Student: The target is a toxin from an unclassified Aureimonas, possibly just one domain of it. Its sequence is MDGYRLTDIADKRLADIYAYSLLRFGKAPARTYFLGLHEAFNRIVAHPELGRLVEGRSRTRRLVHRRHSIFYEVDTIGVLILDILGAGQDPELHDPQS

The starting antibody Fv, numbered sequentially along each chain, is VH: EVQLVQSGPELKKPGASVKVSCKASGYTYTILLMNWVRQAPGQGLEWMGWILRIGRDTTYADDFKGRFVFSLDTSVSTAYLQISSLKAEDTAVYYCERSSASGNWGQGTLVTVSS VL: DIQVTQSPSSLSASVGDRVTITCITSTDISTKLNWYQQKPGKVPKLLISGATFLQPGVPSRFSGSGSGTDFTLTISSLQPEDVATYYCLQYNGELSTFGQGTKVEIK

The predicted pose of the binder on its target:
């Protein structure tokens, strides 16, 4: 497993997260958070089982990173980042935090 | 495995310009950010800055503001470093680097600037 | 700008020795520090991310420790293939900074 790729939805979400962070908090905090997400994607590549299986889905996993949940699956090519949702958008946040 | 393949070595005179390319190839080649790193002969690594695909947002370390310009062409999965008004002190190997678990560094591009 | 002071600049040790390399930063960077290895004639390779996280495929004799301003890379038992220059990189905030490097040689 040699890397990750993003769906069009995840790519747009990542762009929106960075743009929002830049406007609200400035360049340094936005960069730090963005690099943290990148580091989390790399951890998923190294350890694909880190995320919890999403209830009702056999291939989808969720990893929480700070204020966002990273939804992904693993296929023959590698890790596919499906979506990145904030706390108010993640239906799995009904459950107790890990 | 993602490979970053850089353009070949360049020999230039002072005052000229050079454009180093860094092409991502392989299954997973999303260029979310690209770092550029310089290494002068016999010297350590110098972080030059980075470019994000998002809005082509750039950040340059102080020593690289001005003559050094990062750009991206996502249609061909290629990042570029352009150096204008070349000086002898620009002689170095220039690396592109994607932060990932598997050593996503380009092979380096030697730029030599001499009269 | 966050300054990084790496020490020593070079060292020579015997196979089997414990080797310690330090990086000290001018301000608290939490754990936002990576360690890289560059063997002669090769491109740099990421060994440790986030101060302590050993990368896949890196031998377990390598470890990282520290937070805040003081960071250490340790090679518990130096091997001939560990001859290289080692660099830390701080990535806290808007800019990154490499340490000056530590050249490791075998006696």

Where is the site?

Tutor: It spans a helical face and the neighbouring N-terminal segment. All structures and binding outcomes here are predictions, with no measurements behind them. Binder residues carry VH or VL; the others are the target's. Each variant is compared with the template, the best design so far.

Student: VH Arg56 and VH Ser100 have no steady target contacts. After VH Arg56 to Asp and VH Ser100 to Asn, is binding more or less avid?

Tutor: Apparently neither; predicted binding is unchanged, so the template stays. VH Asp56 finds no partner, and VH Asn100 only grazes Arg31 and Leu35.

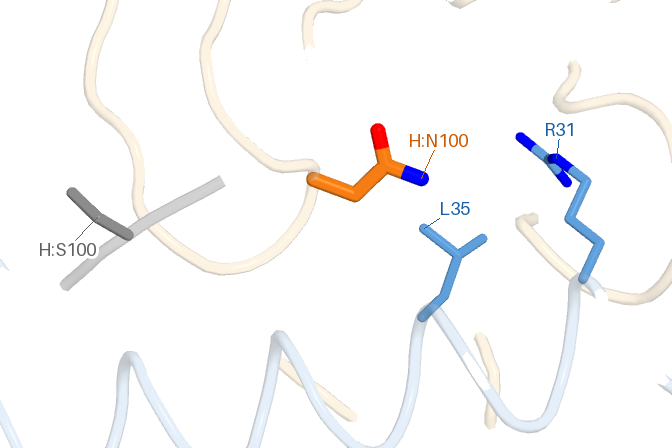
VH Ser100 to Asn near Arg31 and Leu35, with the old side chain gray, the new orange and target residues blue. Here and below, any dashes link polar atoms that lie close in one sampled model; the description keeps to bonds found in a majority of the models.

Student: VH Leu32 rests against Tyr4 and Leu14; VL Tyr91 hydrogen-bonds to Glu39. Which way does binding move with VH Leu32 to Phe plus VL Tyr91 to Phe?

Tutor: Downward in the prediction, with no reliable pose. Crowding at VH 32 or the missing VL hydroxyl could be responsible.

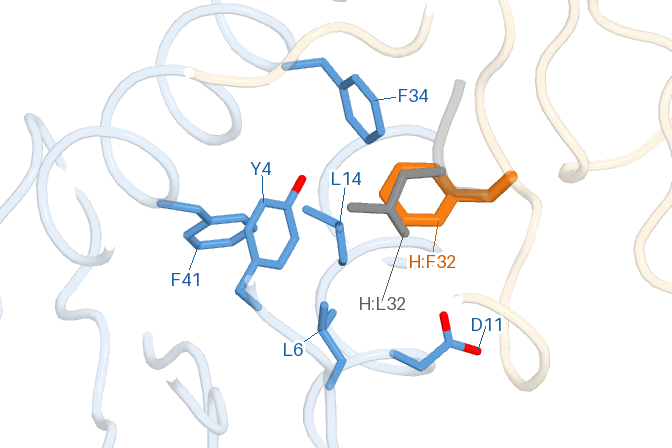
VH Leu32 to Phe among Tyr4, Leu14, Phe34 and Phe41.

Student: In CDR-H3, VH Ser99 lies against His38 and VH Ser102 brushes Asp2. What is your verdict on VH Ser99 to Asn with VH Ser102 to Tyr?

Tutor: Favourable; predicted binding rises, and both enter the template. VH Asn99 makes backbone hydrogen bonds with His38 and Asn42, VH Tyr102 packs against Asp2, and VH Tyr29 gains contacts. Neither mutation can be credited alone.

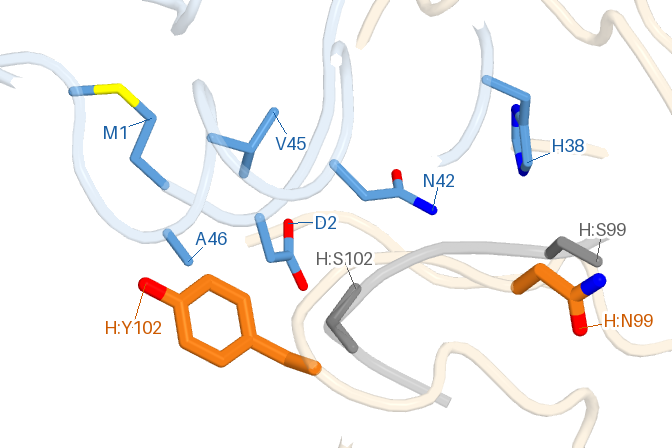
VH Ser99 to Asn and VH Ser102 to Tyr near Asp2, His38 and Asn42.

Student: VL Phe53 has no lasting target contact. Would VL Phe53 to Ser bind any differently?

Tutor: No, essentially the same in the model, and the template stays. Serine makes no contact either. The VL Tyr91 bond to Glu39 disappears, suggesting it is dispensable.

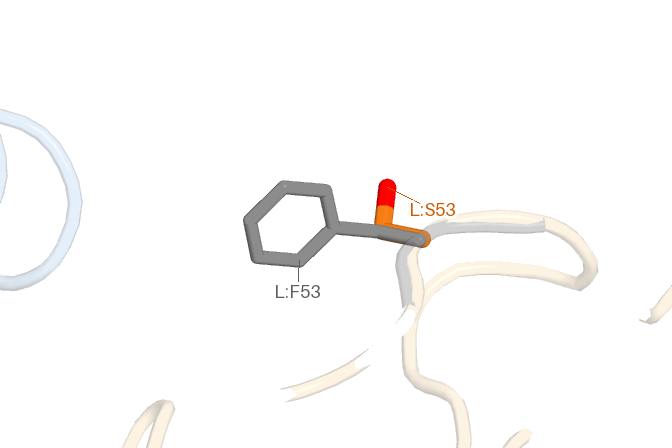
VL Phe53 to Ser, with no target residue close enough to draw.

Student: VH Asp57, in CDR-H2, hydrogen-bonds to Tyr18 and forms a salt bridge with Lys27. Is VH Asp57 to Ser likely to strengthen binding?

Tutor: No, predicted binding is far weaker, and no dependable pose emerges. Short, neutral serine probably cannot replace a carboxylate serving both partners.

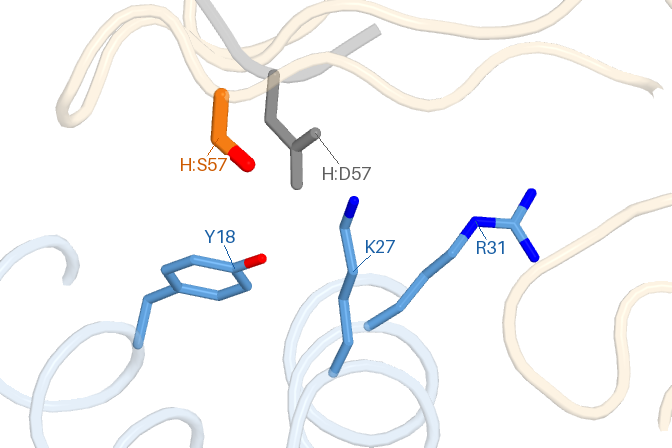
VH Asp57 to Ser beside Tyr18, Lys27 and Arg31.

Student: VH Tyr102 packs against Asp2. After VH Tyr102 to Arg, is binding more or less avid?

Tutor: More avid, the model suggests, so arginine joins the template. It keeps the Asp2 contact and hydrogen-bonds to the backbones of Met1 and Val45. Its reach and multiple donors probably let it bridge them.

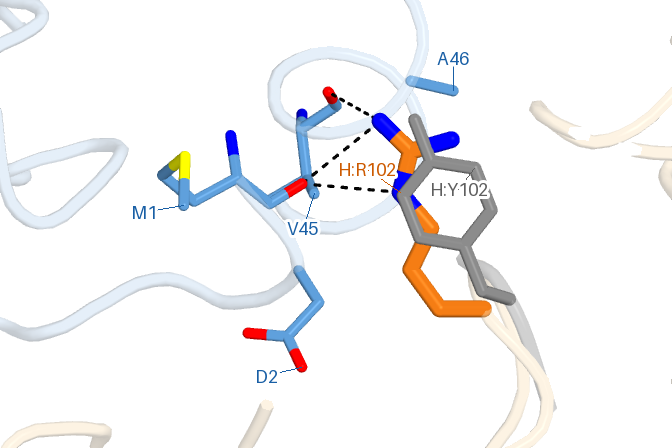
VH Tyr102 to Arg among Met1, Asp2, Val45 and Ala46.

Student: Alongside those VH Arg102 contacts, VH Arg53 forms a salt bridge with Asp11. Which direction does binding take with VH Arg53 to Thr plus VH Arg102 to Gly?

Tutor: Predicted binding falls, and the pose changes. VH Thr53 has no steady partner, while VH Gly102 just skims Asn42. Either lost arginine could explain it.

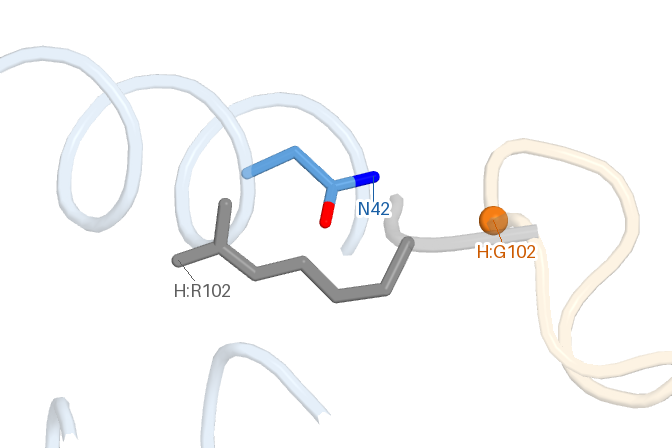
VH Arg102 to Gly near Asn42.

Student: VH Ser100 lightly touches Asn42. How do you judge VH Ser100 to Val?

Tutor: Very unfavourable for predicted binding, with no convincing pose. That slight contact doesn't explain it. Since asparagine was tolerated earlier, valine's branched, nonpolar shape may disturb the loop.

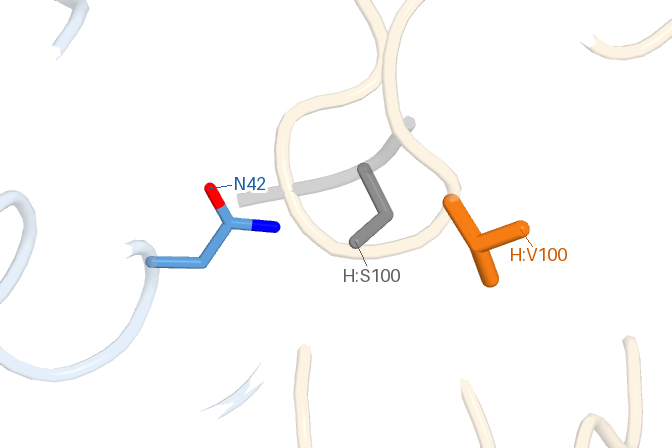
VH Ser100 to Val near Asn42.

Student: VH Thr30, in CDR-H1, hydrogen-bonds to the backbones of Tyr4 and Leu6 and packs along Tyr4, Arg5 and Leu6. Would VH Thr30 to Ser change binding?

Tutor: Yes, it is predicted to weaken. Both hydrogen bonds survive but the packing goes, suggesting that threonine's methyl group helps seat the loop on this strand.

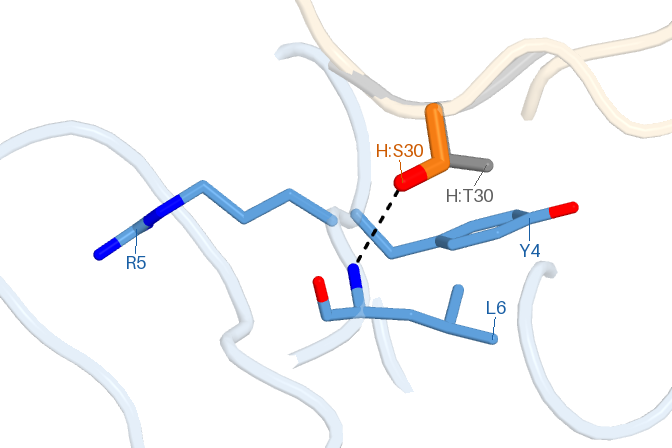
VH Thr30 to Ser alongside Tyr4, Arg5 and Leu6.

Student: VH Tyr29 contacts Asp2, Gly3, Tyr4 and Ile77, and hydrogen-bonds to the Ile77 backbone. Is VH Tyr29 to Phe likely to strengthen binding?

Tutor: No, predicted binding drops sharply. Phenylalanine keeps no steady contact, the pose shifts, and VH Thr30 loses its hold on Tyr4. In this template, the hydroxyl may hold the ring in place.

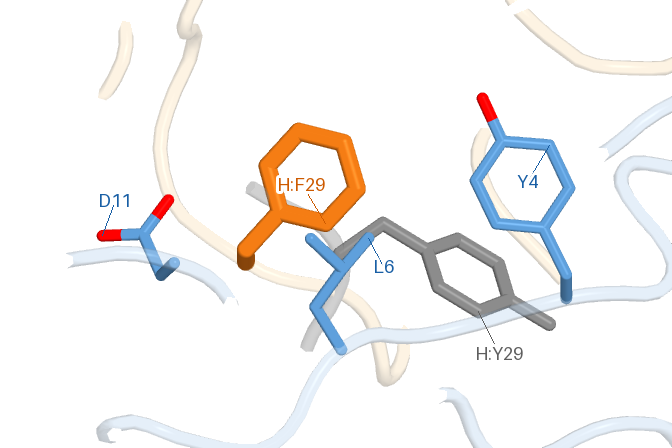
VH Tyr29 to Phe with Tyr4, Leu6 and Asp11.

Student: VH Arg102 bridges Met1 and Val45 and touches Asp2. After VH Arg102 to Val, is binding more or less avid?

Tutor: Much less avid, by prediction. Valine only skims those residues and Gly3, and CDR-H1 loses hydrogen bonds to Tyr4 and Ile77. It probably lacks the reach and donors to secure this corner.

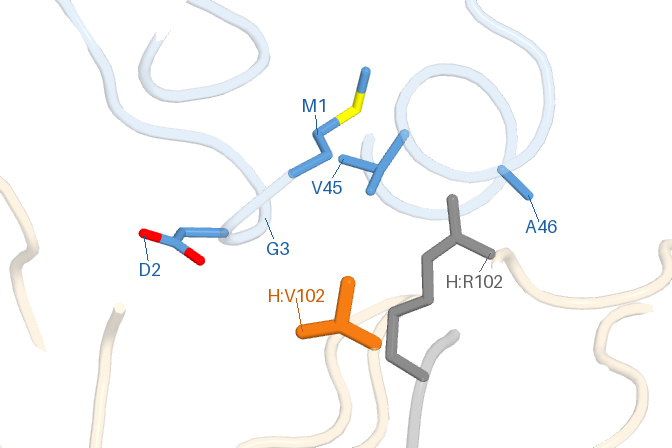
VH Arg102 to Val near Met1, Asp2, Gly3 and Val45.

Student: VH Leu52 packs against Phe34, and VH Arg102 makes that same bridge. Where does binding go with VH Leu52 to Gly plus VH Arg102 to Tyr?

Tutor: Down, in the model, and the pose shifts. VH Gly52 grazes Tyr18, while VH Tyr102 lies against Tyr4 and His38. Tyrosine already trailed arginine, so the cost of removing leucine is unclear.

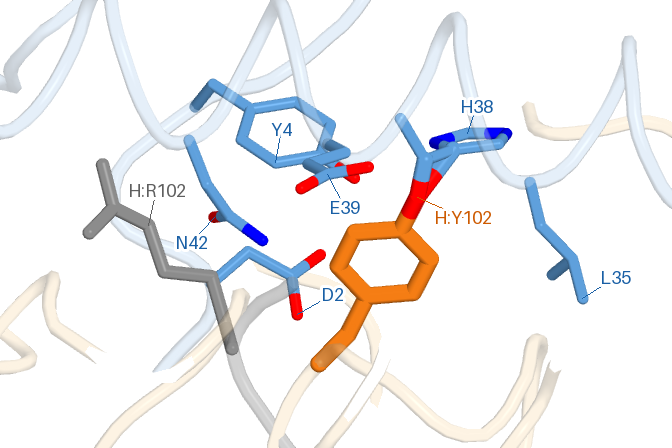
VH Arg102 to Tyr near Asp2, Tyr4 and His38.

Student: VL Glu94, in CDR-L3, packs against Arg31 and forms a salt bridge with it. What verdict does VL Glu94 to Arg get?

Tutor: Strongly unfavourable; predicted binding falls steeply. The new arginine has no steady contact, plausibly because Arg31 repels it.

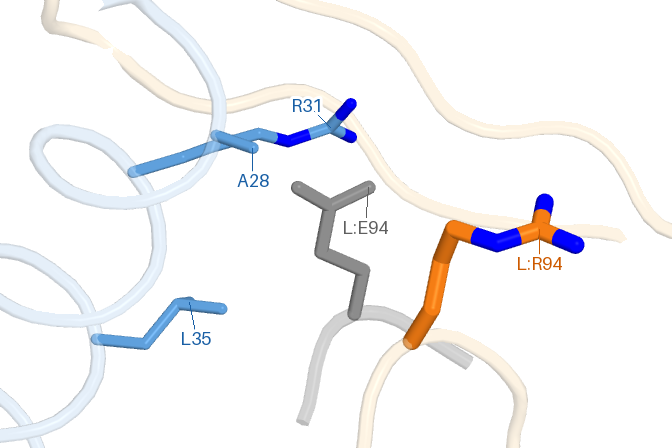
VL Glu94 to Arg near Ala28, Arg31 and Leu35.

Student: VH Trp50, in CDR-H2, also rests against Arg31. Would VH Trp50 to Arg bind any differently?

Tutor: Yes, far more strongly in the prediction, making it the new template. VH Arg50 packs against Leu35, yet sits near the like-charged Arg31. The contacts don't fully explain the gain; perhaps nearby VH Asp57 and VL Glu94 offset the repulsion.

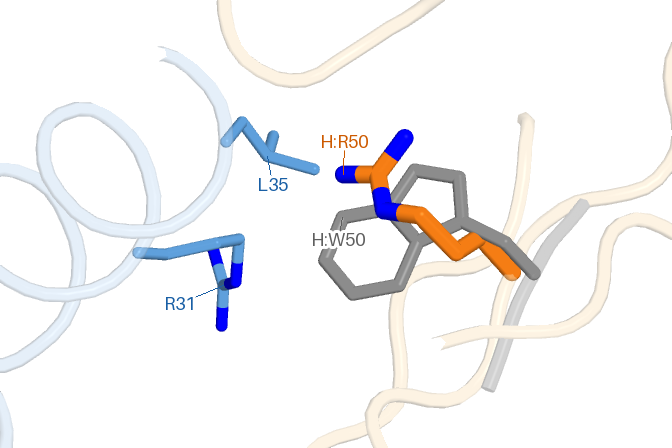
VH Trp50 to Arg beside Arg31 and Leu35.

Student: VH Leu32 now nestles among Tyr4, Leu14, Phe34 and Phe41. Is VH Leu32 to Met likely to strengthen binding?

Tutor: No, it is predicted to be neutral, so leucine stays. Methionine keeps all but Phe41, and its flexible hydrophobic chain probably fits the pocket comparably.

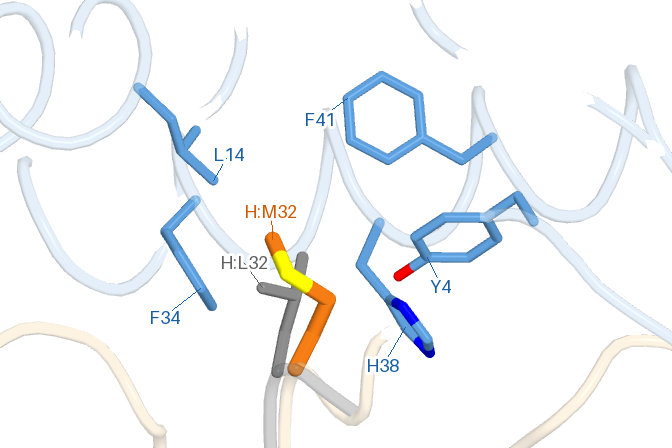
VH Leu32 to Met among Tyr4, Leu14, Phe34 and Phe41.

Student: VH Tyr29 still holds Asp2 to Tyr4 and Ile77; VL Glu94 touches Ala28 and pairs with Arg31. After VH Tyr29 to Glu plus VL Glu94 to Thr, is binding more or less avid?

Tutor: Neither, the model suggests, so the template stands. VH Glu29 touches Gly3 and approaches the like-charged Asp2; VL Thr94 packs against Arg31. The contacts don't explain this tolerance, but neither the tyrosine's hydrogen bond nor that salt bridge looks essential in this template.

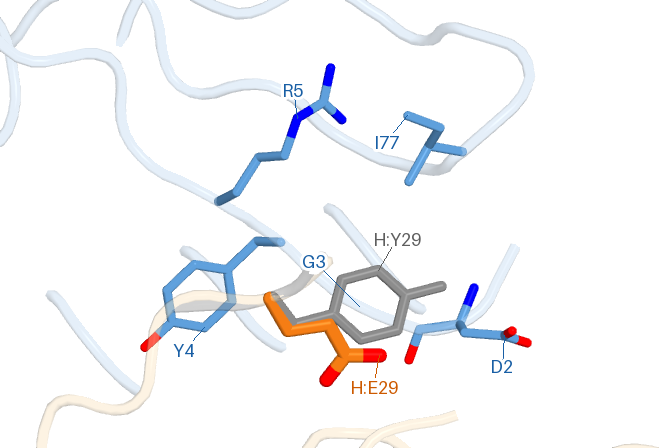
VH Tyr29 to Glu near Asp2, Gly3, Tyr4 and Ile77.

Student: Which design is best overall?

Tutor: The one carrying VH Trp50 to Arg, VH Ser99 to Asn and VH Ser102 to Arg. It has a confidently modelled interface and is predicted to bind far better than the start: VH: EVQLVQSGPELKKPGASVKVSCKASGYTYTILLMNWVRQAPGQGLEWMGRILRIGRDTTYADDFKGRFVFSLDTSVSTAYLQISSLKAEDTAVYYCERNSARGNWGQGTLVTVSS VL: DIQVTQSPSSLSASVGDRVTITCITSTDISTKLNWYQQKPGKVPKLLISGATFLQPGVPSRFSGSGSGTDFTLTISSLQPEDVATYYCLQYNGELSTFGQGTKVEIK

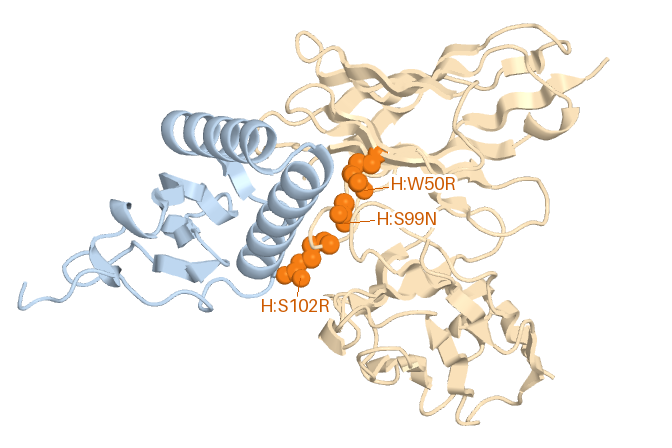
The final complex, with the target pale blue, the binder pale orange and changed side chains as orange spheres.

Student: What does this target want from a binder?

Tutor: The predictions favour an interface carried mostly by VH: threonine at 30 along the Tyr4 strand, leucine or methionine at 32 in the hydrophobic pocket, and aspartate at 57 facing Tyr18 and a basic residue, finally Arg31. They favour arginine at VH 50 against Leu35, and at VH 102, although that one ends up contacting only Ala46. VH Asn99, VH Leu52 and VH Arg53 look worth keeping, but none is tested alone.

They disfavour phenylalanine at VH 29, serine at VH 30 or 57, valine at VH 100 or 102, and arginine at VL 94. Charge alone is a poor guide: near Arg31, arginine is predicted to help at VH 50 and hurt at VL 94.